# Nanobody swaps against a LytTR-type domain from Cytophagales

The surface covered by the binder is a mixed patch on the target, an HTH LytTR-type domain-containing protein from Cytophagales. Domains of this family are best known for binding DNA in bacterial gene regulators.

Target sequence: MNHFSLSQHPGVHIGAHTRVQITEIVYCEGDRNYTHVHFVRRPKLTLSVTMRVLHERLGEQGFLRISRSAVVNLDYIAHYDSRQVILRNGLALPIARRRRKQVQSALESIF

The patch joins helix residues Leu74, Asp75 and Ile110, strand residues Ala78, His79, Ile86 and Gly90, and loop residues Ile77, Arg88, Asn89 and Phe111. It therefore offers greasy side chains, an aromatic ring, and both acidic and basic groups.

The binder is a nanobody, numbered sequentially along its chain. Its three variable loops are called CDR1, CDR2 and CDR3.

Starting nanobody: QVQLQESGGGLVQPGGSLRLSCAASGFTSSILLYRWYRQAPGEEREFVAFIVSDTGVTNYADSVKGRFTISRDNGKNTLYLQMNSLKPEDTAVYFCVAQFPGGLFSWGQGTQVTVSS

The two are predicted to dock like this:
Amino acid sequence: MNHFSLSQHPGVHIGAHTRVQITEIVYCEGDRNYTHVHFVRRPKLTLSVTMRVLHERLGEQGFLRISRSAVVNLDYIAHYDSRQVILRNGLALPIARRRRKQVQSALESIF
Amino acid sequence: QVQLQESGGGLVQPGGSLRLSCAASGFTSSILLYRWYRQAPGEEREFVAFIVSDTGVTNYADSVKGRFTISRDNGKNTLYLQMNSLKPEDTAVYFCVAQFPGGLFSWGQGTQVTVSS
């Protein structure tokens, strides 16, 4: 059986005719009805989609929602505790109080 | 296959020092960052420190700040943990961990550190 693998073209269409590699995305930030996508090496991109929709497009595998306003690429989490995740660039992002148990459980299953 | 091998553990008096090493080999992708964890008998595994491979950014658990220093050899794929002012509560098995793209991790087998008078 022949099948077409998207892994040879590791990228996701996220909107605005933009294809990005999953490895370029650090985290996504929600702002009302917009989502800001923060990248390693390029300017942030603002999309007119909700955080939920964008998280679904990215594939929930590999990304973790830690608050109403943040979804983080697991490859960029360097450390976490009960209150925050710390990214590889030193940025600390708070974990929403009501998500702390869920987020810690998810991270413990990976780490 | 990726191999991580820790060394430098042992028995030391309170206030003493040890330097742990972790040699990484057998990998084909870039290591994103290294971590040290530790686990005492009957306790959960505890984060100690991390260092980001390309930037050198470091972070430490509060319990070890000012006493422990994580570092790497330039170009040798060797990770170090310098442990100074050791206390009995630092007694644990220390693990080296390397993180790779795609949520992949490799763990060493651990090295025992015992701080006792």

Structures and outcomes alike were computed, not measured in the laboratory. The starting nanobody had no reliably predicted placement on the target, so its contacts could not be described. It served as the first parent sequence.

## 1. Leu32 to Ala and Leu33 to Tyr

This mutant carried two neighboring CDR1 swaps, and it ranked lower than the parent sequence. Ala32 removed most of a greasy side chain, while Tyr33 introduced an aromatic ring with a polar end. Neither the parent nor the mutant had a dependable modelled placement, so contacts could not explain the result. Both leucines stayed.

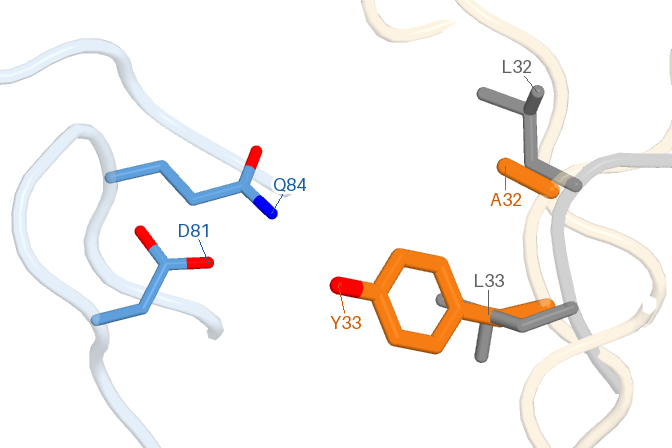
Close-up of Leu32 to Ala and Leu33 to Tyr, the old binder laid onto the new pose, with target residues Asp81 and Gln84. Each close-up shows one of several predicted models, with close polar atoms joined by dashes; a bond that most other predictions lack is treated as absent in the text.

## 2. Val52 to Glu and Val57 to Ile

Both swaps lay in CDR2, and the mutant was computed to be far more favorable than the parent sequence. Glu52 formed a salt bridge with the target's Arg88 in a placement that could now be read. Its negative charge suits that basic side chain, which probably helped. Ile57 made no steady contact, and the two swaps were not separated. Both entered the parent sequence.

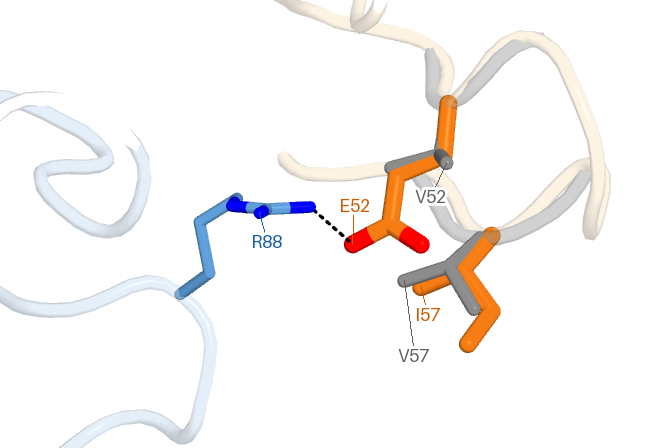
Close-up of Val52 to Glu and Val57 to Ile, the old binder laid onto the new pose, with target residue Arg88.

## 3. Gln99 to Arg and Gly103 to Pro

With these two CDR3 swaps, the mutant was far less likely to bind, by the model. In the parent, Gln99 lightly touched the target's Leu74, Asp75 and Phe111, and Gly103 grazed Leu74, Asp75 and Ile110. The mutant had no trustworthy placement. Proline's rigidity in place of flexible glycine may have contributed, but the pair cannot be untangled. Gln99 and Gly103 were retained.

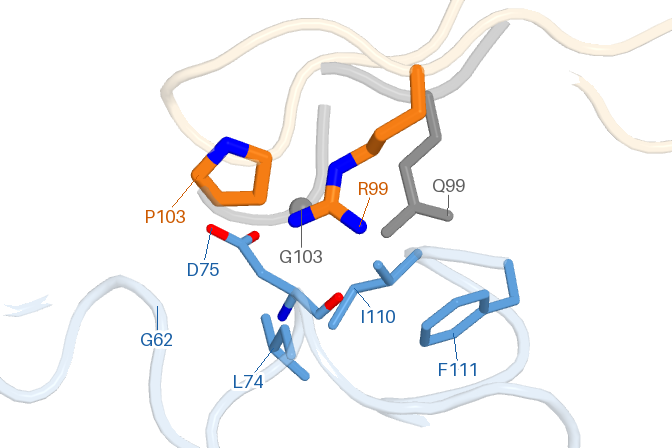
Close-up of Gln99 to Arg and Gly103 to Pro, the variant laid onto the earlier design's pose, with target residues Gly62, Leu74, Asp75, Ile110 and Phe111.

## 4. Leu32 to Pro and Gly102 to Gln

This mutant, with one swap in CDR1 and one in CDR3, was disfavored by the calculation. Leu32 had packed against the target's Asp75, whereas Pro32 made only slight contact with Arg88. The backbone of residue 102 kept its hydrogen bond to Asp75 despite the change to glutamine. The binder also shifted, bringing Leu33 against Ala78 and Ile57 against Asn89. Those gains did not offset the predicted loss, perhaps partly because Leu32's packing was gone. The parent sequence was unchanged.

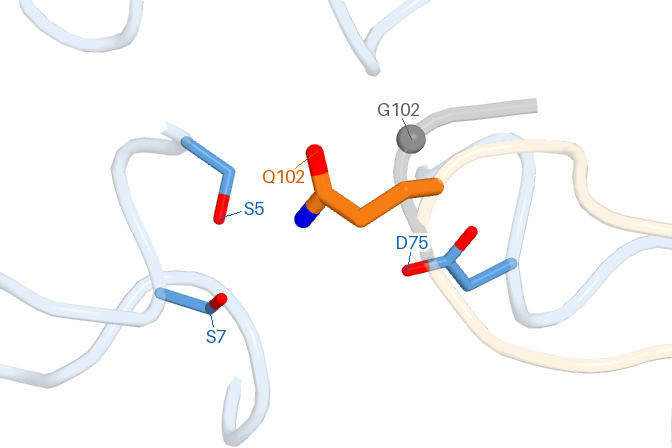
Close-up of Gly102 to Gln, with target residues Ser5, Ser7 and Asp75.

## 5. Glu52 to Thr and Gly102 to Arg

The mutant joining this CDR2 swap to a CDR3 swap ranked far lower than the parent sequence. The parent had a salt bridge from Glu52 to the target's Arg88 and a hydrogen bond from the backbone of Gly102 to Asp75. No clear placement remained in the mutant. Uncharged Thr52 cannot form that salt bridge, a possible part of the loss. Arg102, though opposite in charge to Asp75, did not rescue the mutant. Neither swap was kept.

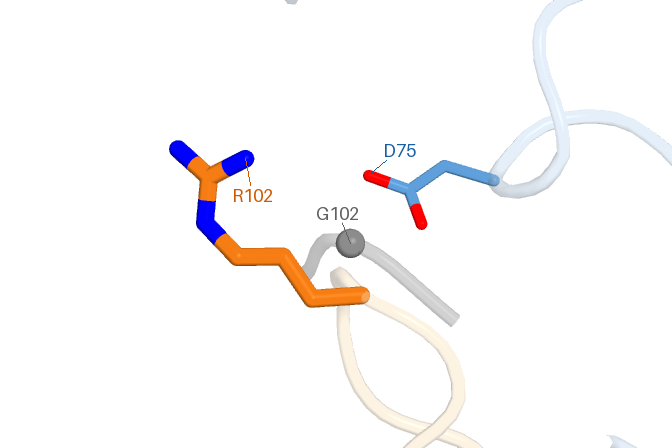
Close-up of Gly102 to Arg, with target residue Asp75.

## 6. Ile31 to Val, Glu52 to Thr and Gln99 to Arg

Spread over all three CDRs, these swaps gave a mutant computed to be far less favorable. Ile31 had made no steady contact in the parent, so the mild trim to valine offers little explanation. Glu52 had bridged to the target's Arg88, and Gln99 had lightly touched Leu74, Asp75 and Phe111. The mutant's placement was too uncertain to show what replaced these contacts. The loss of negative charge opposite Arg88 may have mattered, but the three effects remain mixed. The parent sequence stood.

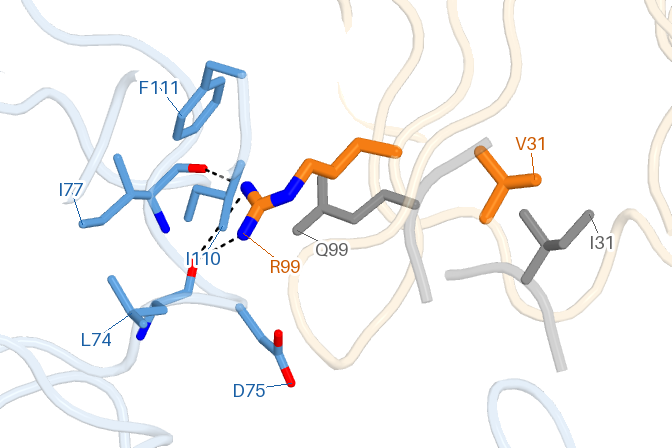
Close-up of Gln99 to Arg and Ile31 to Val, with target residues Leu74, Asp75, Ile77, Ile110 and Phe111.

## 7. Leu33 to Val, Arg35 to Glu and Gly103 to Asp

This mutant, with two CDR1 swaps and one in CDR3, was strongly disfavored by the calculation. In the parent, Leu33 packed on the target's Arg88. The Arg35 side chain packed on Phe111 and hydrogen-bonded to the backbone of Ile77 and Ala78, while Gly103 sat lightly near Asp75. The model gave no secure placement after the swaps. Asp103 would put a second negative charge near Asp75, a plausible but unisolated problem. All three parent residues remained.

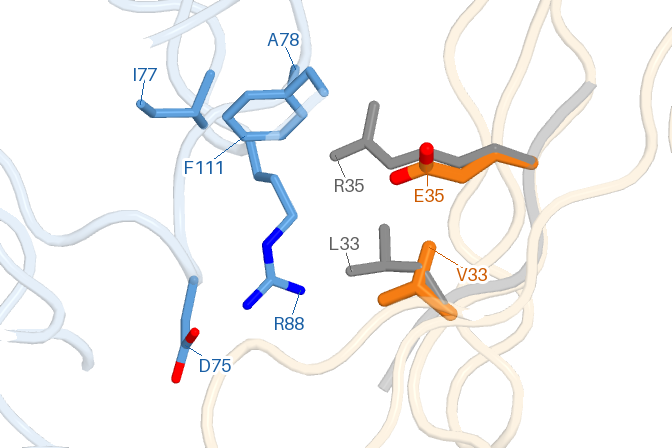
Close-up of Arg35 to Glu and Leu33 to Val, the variant laid onto the earlier design's pose, with target residues Asp75, Ile77, Ala78, Arg88 and Phe111.

## 8. Phe50 to Asn

Tested alone in CDR2, this swap made the nanobody less likely to bind, by the model. Phe50 had packed against the target's Ala78 and Arg88; the Asn50 side chain instead hydrogen-bonded to the backbone of Ala78. Elsewhere, Tyr37 packed on Phe111, Asn59 packed on His79, and the Arg45 side chain hydrogen-bonded to the backbone of Glu108. In this sequence, the smaller, polar side chain probably gave up more packing than the new contacts repaid. Phe50 stayed.

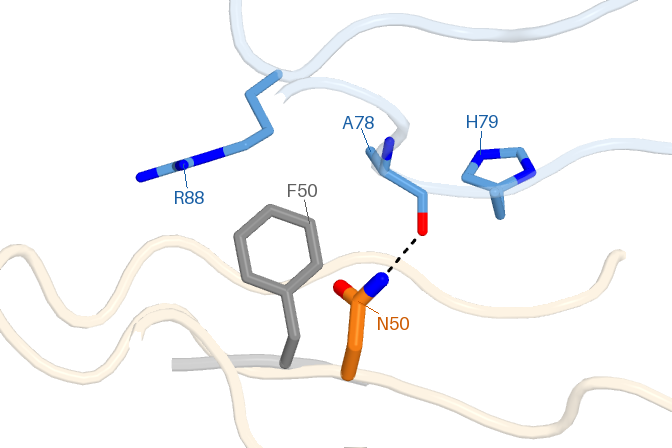
Close-up of Phe50 to Asn, with target residues Ala78, His79 and Arg88.

## 9. Asn59 to Val, Gln99 to Leu and Pro101 to Arg

This mutant combined one CDR2 swap with two in CDR3 and ranked far below the parent sequence. The three parent residues had made only light contacts: Asn59 with the target's His79, Gln99 with Leu74, Asp75 and Phe111, and Pro101 with Asp75. The mutant lacked a settled placement, so the size of the loss is not explained by visible contacts. Val59 and Leu99 both exchanged polar side chains for greasy ones, but their effects were not separated. None of the swaps was adopted.

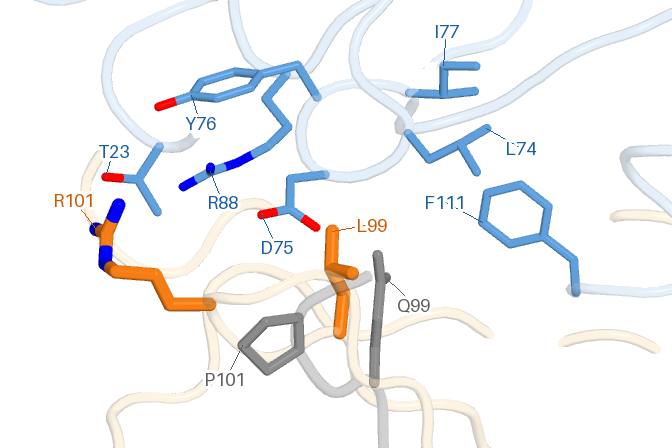
Close-up of Gln99 to Leu and Pro101 to Arg, with target residues Thr23, Leu74, Asp75, Tyr76, Ile77, Arg88 and Phe111.

## 10. Phe50 to Tyr

As the only change, this CDR2 swap was favored by the calculation over the parent sequence. Tyr50 kept Phe50's packing against the target's Ala78 and Arg88. The side chain of Arg45, in the framework, also gained a hydrogen bond to the backbone of Glu108. Tyrosine preserves the aromatic ring while adding a polar group, which may suit this mixed surface. Tyr50 entered the parent sequence.

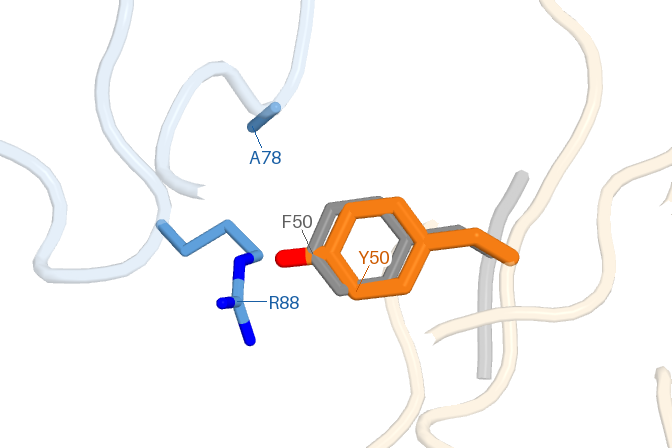
Close-up of Phe50 to Tyr, with target residues Ala78 and Arg88.

## 11. Tyr50 to Phe, Glu52 to Phe and Phe100 to Gly

Two CDR2 swaps and one in CDR3 produced a mutant that was far less likely to bind, by the model. Tyr50 had packed on the target's Ala78 and Arg88, Glu52 had bridged to Arg88, and Phe100 had lightly touched Asp75. The mutant's placement could not be relied on. Phe50 had already supported a readable interface, so its return alone is unlikely to account for so large a drop. The other two swaps were not separated, and all three were left out.

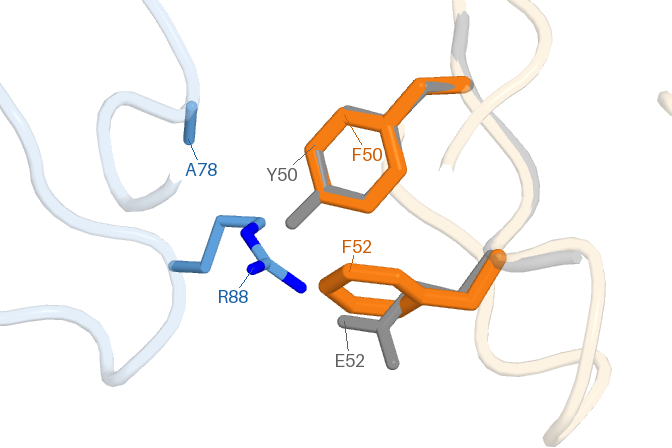
Close-up of Tyr50 to Phe and Glu52 to Phe, the variant laid onto the earlier design's pose, with target residues Ala78 and Arg88.

## 12. Gln99 to Arg and Gly103 to Leu

This pair of CDR3 swaps was computed to be far less favorable than the parent, although the new placement was readable. Leu103 packed on the target's Leu74 and Ile110, and its backbone hydrogen-bonded to Asp75. Arg99 packed on Phe111 and its side chain hydrogen-bonded to the backbone of Asp75 and Ile77, but it also lay close to Arg88. That like-charge proximity is a likely cost. The binder shifted, and the Arg35 side chain lost its hydrogen bond to the backbone of Ile77. Neither swap was carried forward.

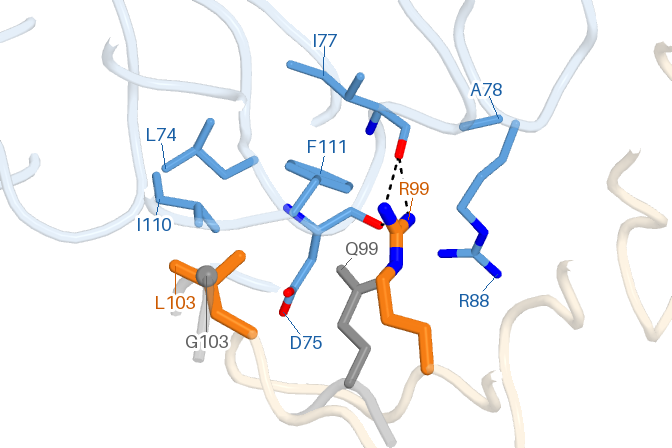
Close-up of Gln99 to Arg and Gly103 to Leu, with target residues Leu74, Asp75, Ile77, Ala78, Arg88, Ile110 and Phe111.

## 13. Glu52 to Val and Gln99 to Arg

With one swap in CDR2 and one in CDR3, this mutant ranked far lower. Val52 packed on the target's Arg88 in place of the salt bridge, and Arg99 packed on Phe111. The pose moved: Tyr50 gained packing on His79, while the side chains of Arg35 and Arg45 lost hydrogen bonds to the backbone of Ile77 and Glu108, respectively. Those losses may have contributed, but the swaps were not isolated. Glu52 and Gln99 were kept.

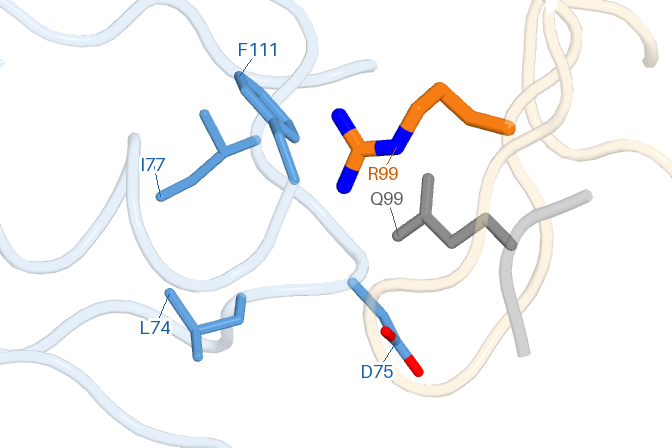
Close-up of Gln99 to Arg, with target residues Leu74, Asp75, Ile77 and Phe111.

## 14. Leu32 to Thr and Leu33 to Trp

These adjacent CDR1 swaps were strongly disfavored by the calculation. In the parent, Leu32 packed on the target's Asp75 and Leu33 on Arg88. The mutant had no well-defined placement. Thr32 is smaller and more polar than leucine, while Trp33 is much bulkier; either mismatch could have disturbed the packing. Both leucines remained in the parent sequence.

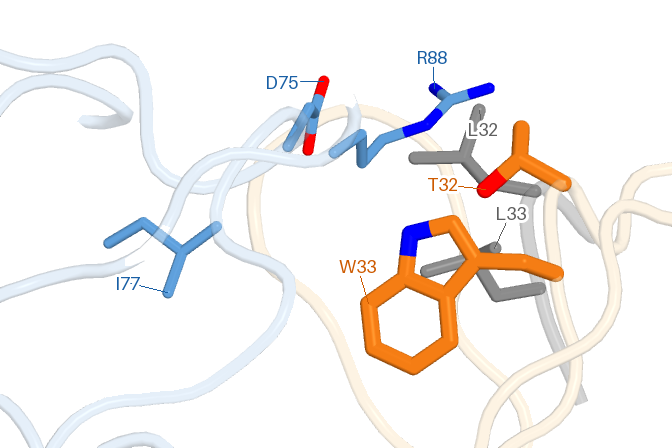
Close-up of Leu33 to Trp and Leu32 to Thr, with target residues Asp75, Ile77 and Arg88.

## 15. Leu32 to Asp and Arg35 to Gln

This CDR1 double mutant was far less likely to bind than the parent, by the model. Leu32 had packed on the target's Asp75; Arg35 had packed on Phe111, with side-chain hydrogen bonds to the backbone of Ile77 and Ala78. No reliable placement survived. Asp32 would bring like charge toward Asp75, a reasonable suspect, though Gln35 changed at the same time. The parent sequence was unaltered.

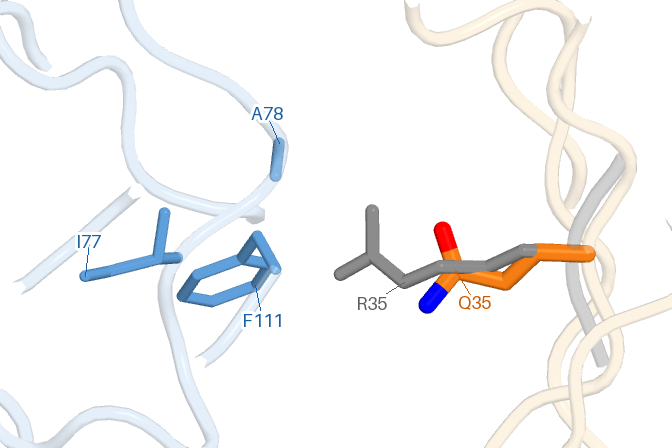
Close-up of Arg35 to Gln, the variant laid onto the earlier design's pose, with target residues Ile77, Ala78 and Phe111.

## 16. Leu33 to Phe and Arg35 to Gly

Again both swaps lay in CDR1, and the mutant ranked far lower than the parent sequence. Leu33's packing on the target's Arg88 could no longer be confirmed, nor could Arg35's contacts with Phe111 and the backbone of Ile77 and Ala78. Gly35 has no side chain with which to replace the latter, which probably contributed. Phe33 was not tested separately. Leu33 and Arg35 stayed.

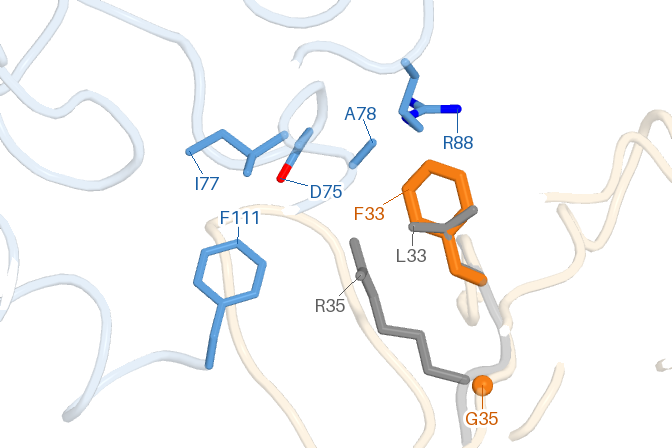
Close-up of Leu33 to Phe and Arg35 to Gly, the variant laid onto the earlier design's pose, with target residues Asp75, Ile77, Ala78, Arg88 and Phe111.

## 17. Glu52 to Val, Gly103 to Leu and Leu104 to Lys

This mutant, with one CDR2 swap and two in CDR3, was computed to be more favorable than the parent sequence. Val52 replaced the salt bridge to the target's Arg88 with packing. Leu103 turned light contact into packing on Leu74 and Ile110, and its backbone hydrogen-bonded to Asp75. Greasy Leu103 suits those greasy neighbors, a likely help. Lys104, like Leu104 before it, made no steady contact. The individual contributions remain unknown, but all three swaps entered the parent sequence.

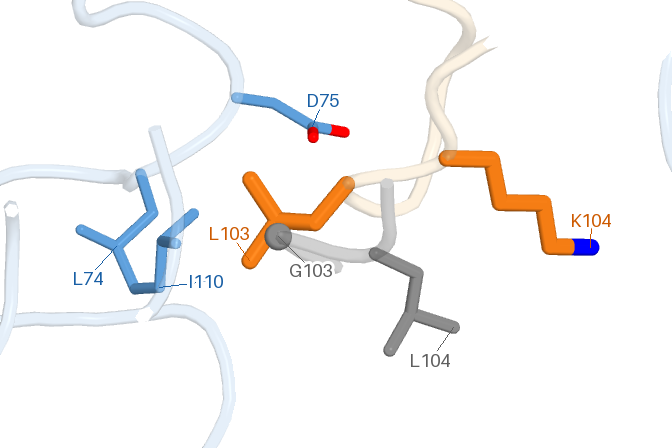
Close-up of Gly103 to Leu and Leu104 to Lys, with target residues Leu74, Asp75 and Ile110.

## 18. Arg35 to Phe and Tyr50 to Asn

Pairing a CDR1 swap with one in CDR2, this mutant ranked higher than the parent sequence. Phe35 kept the packing on the target's Phe111 but gave up Arg35's hydrogen bonds. Asn50 exchanged Tyr50's packing on Ala78 and His79 for a side-chain hydrogen bond to the backbone of Ala78. Leu33 gained packing on Arg88, while the side chains of Tyr37 and Thr55 hydrogen-bonded to the backbone of Phe111 and Arg88, respectively. Pairing one aromatic ring with another at Phe35 may have helped, but the swaps were not separated. Both were carried forward.

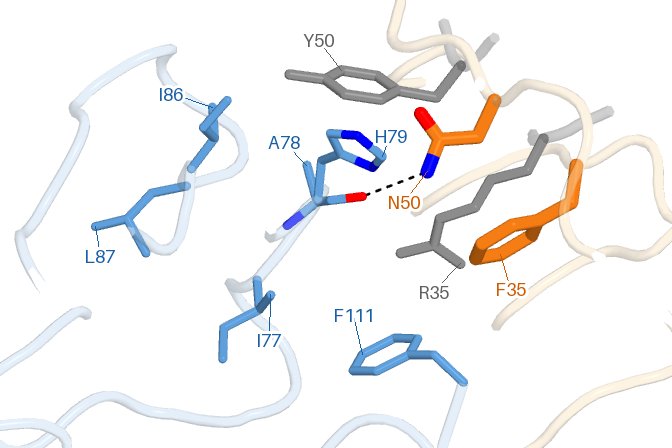
Close-up of Arg35 to Phe and Tyr50 to Asn, with target residues Ile77, Ala78, His79, Ile86, Leu87 and Phe111.

## The final design

The last mutant was the overall best and ranked far higher than the starting nanobody, with a confidently predicted interface. It differed from the start by Phe35, Asn50, Ile57, Leu103 and Lys104; position 52 had returned to valine.

Final sequence: QVQLQESGGGLVQPGGSLRLSCAASGFTSSILLYFWYRQAPGEEREFVANIVSDTGITNYADSVKGRFTISRDNGKNTLYLQMNSLKPEDTAVYFCVAQFPGLKFSWGQGTQVTVSS

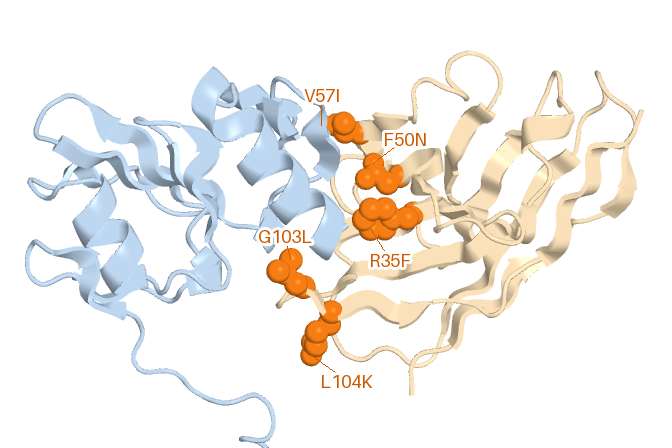
The whole final complex, with the target in pale blue, the binder in pale orange, and the side chains that differ from the start as orange spheres.

## What this target wants from a binder

The predictions favored a largely greasy contact surface supported by a few hydrogen bonds. In CDR1, Leu32 packed on the target's Asp75 and Arg88, and Leu33 on Ala78 and Arg88. Every replacement tried at either position belonged to a losing mutant, always alongside another swap, so keeping both leucines is the cautious choice. At position 35, phenylalanine facing Phe111 was favored together with Asn50, whereas mutants with Glu, Gln or Gly there fared much worse.

In CDR2, the best choice depended on the surrounding sequence. Tyr50 beat Phe50 in a direct comparison, and Asn50 lost when tested alone, yet Asn50 appeared in the best design beside Phe35. At position 52, a negative charge or a compact greasy side chain could face Arg88: Glu52 and Val52 each appeared in improved mutants, while those with Thr52 or Phe52 lost. Ile57 packed on Asn89 and Asn59 on His79 in the final model, although neither side chain's benefit was isolated.

In CDR3, Leu103 best matched Leu74 and Ile110, but only in a mutant that kept Gln99. Arg99 appeared in four mutants, all ranked far lower, making added positive charge there the clearest feature to avoid, even though it was never tested alone. Gly102 is worth retaining for its backbone hydrogen bond to Asp75, since both mutants that replaced it lost. Phe105, never changed, packed on Ile110 and Phe111. The predictions also advise against acidic side chains near Asp75, as the mutants with Asp32 or Asp103 both fell far behind. Whether any of these designs truly binds remains unknown.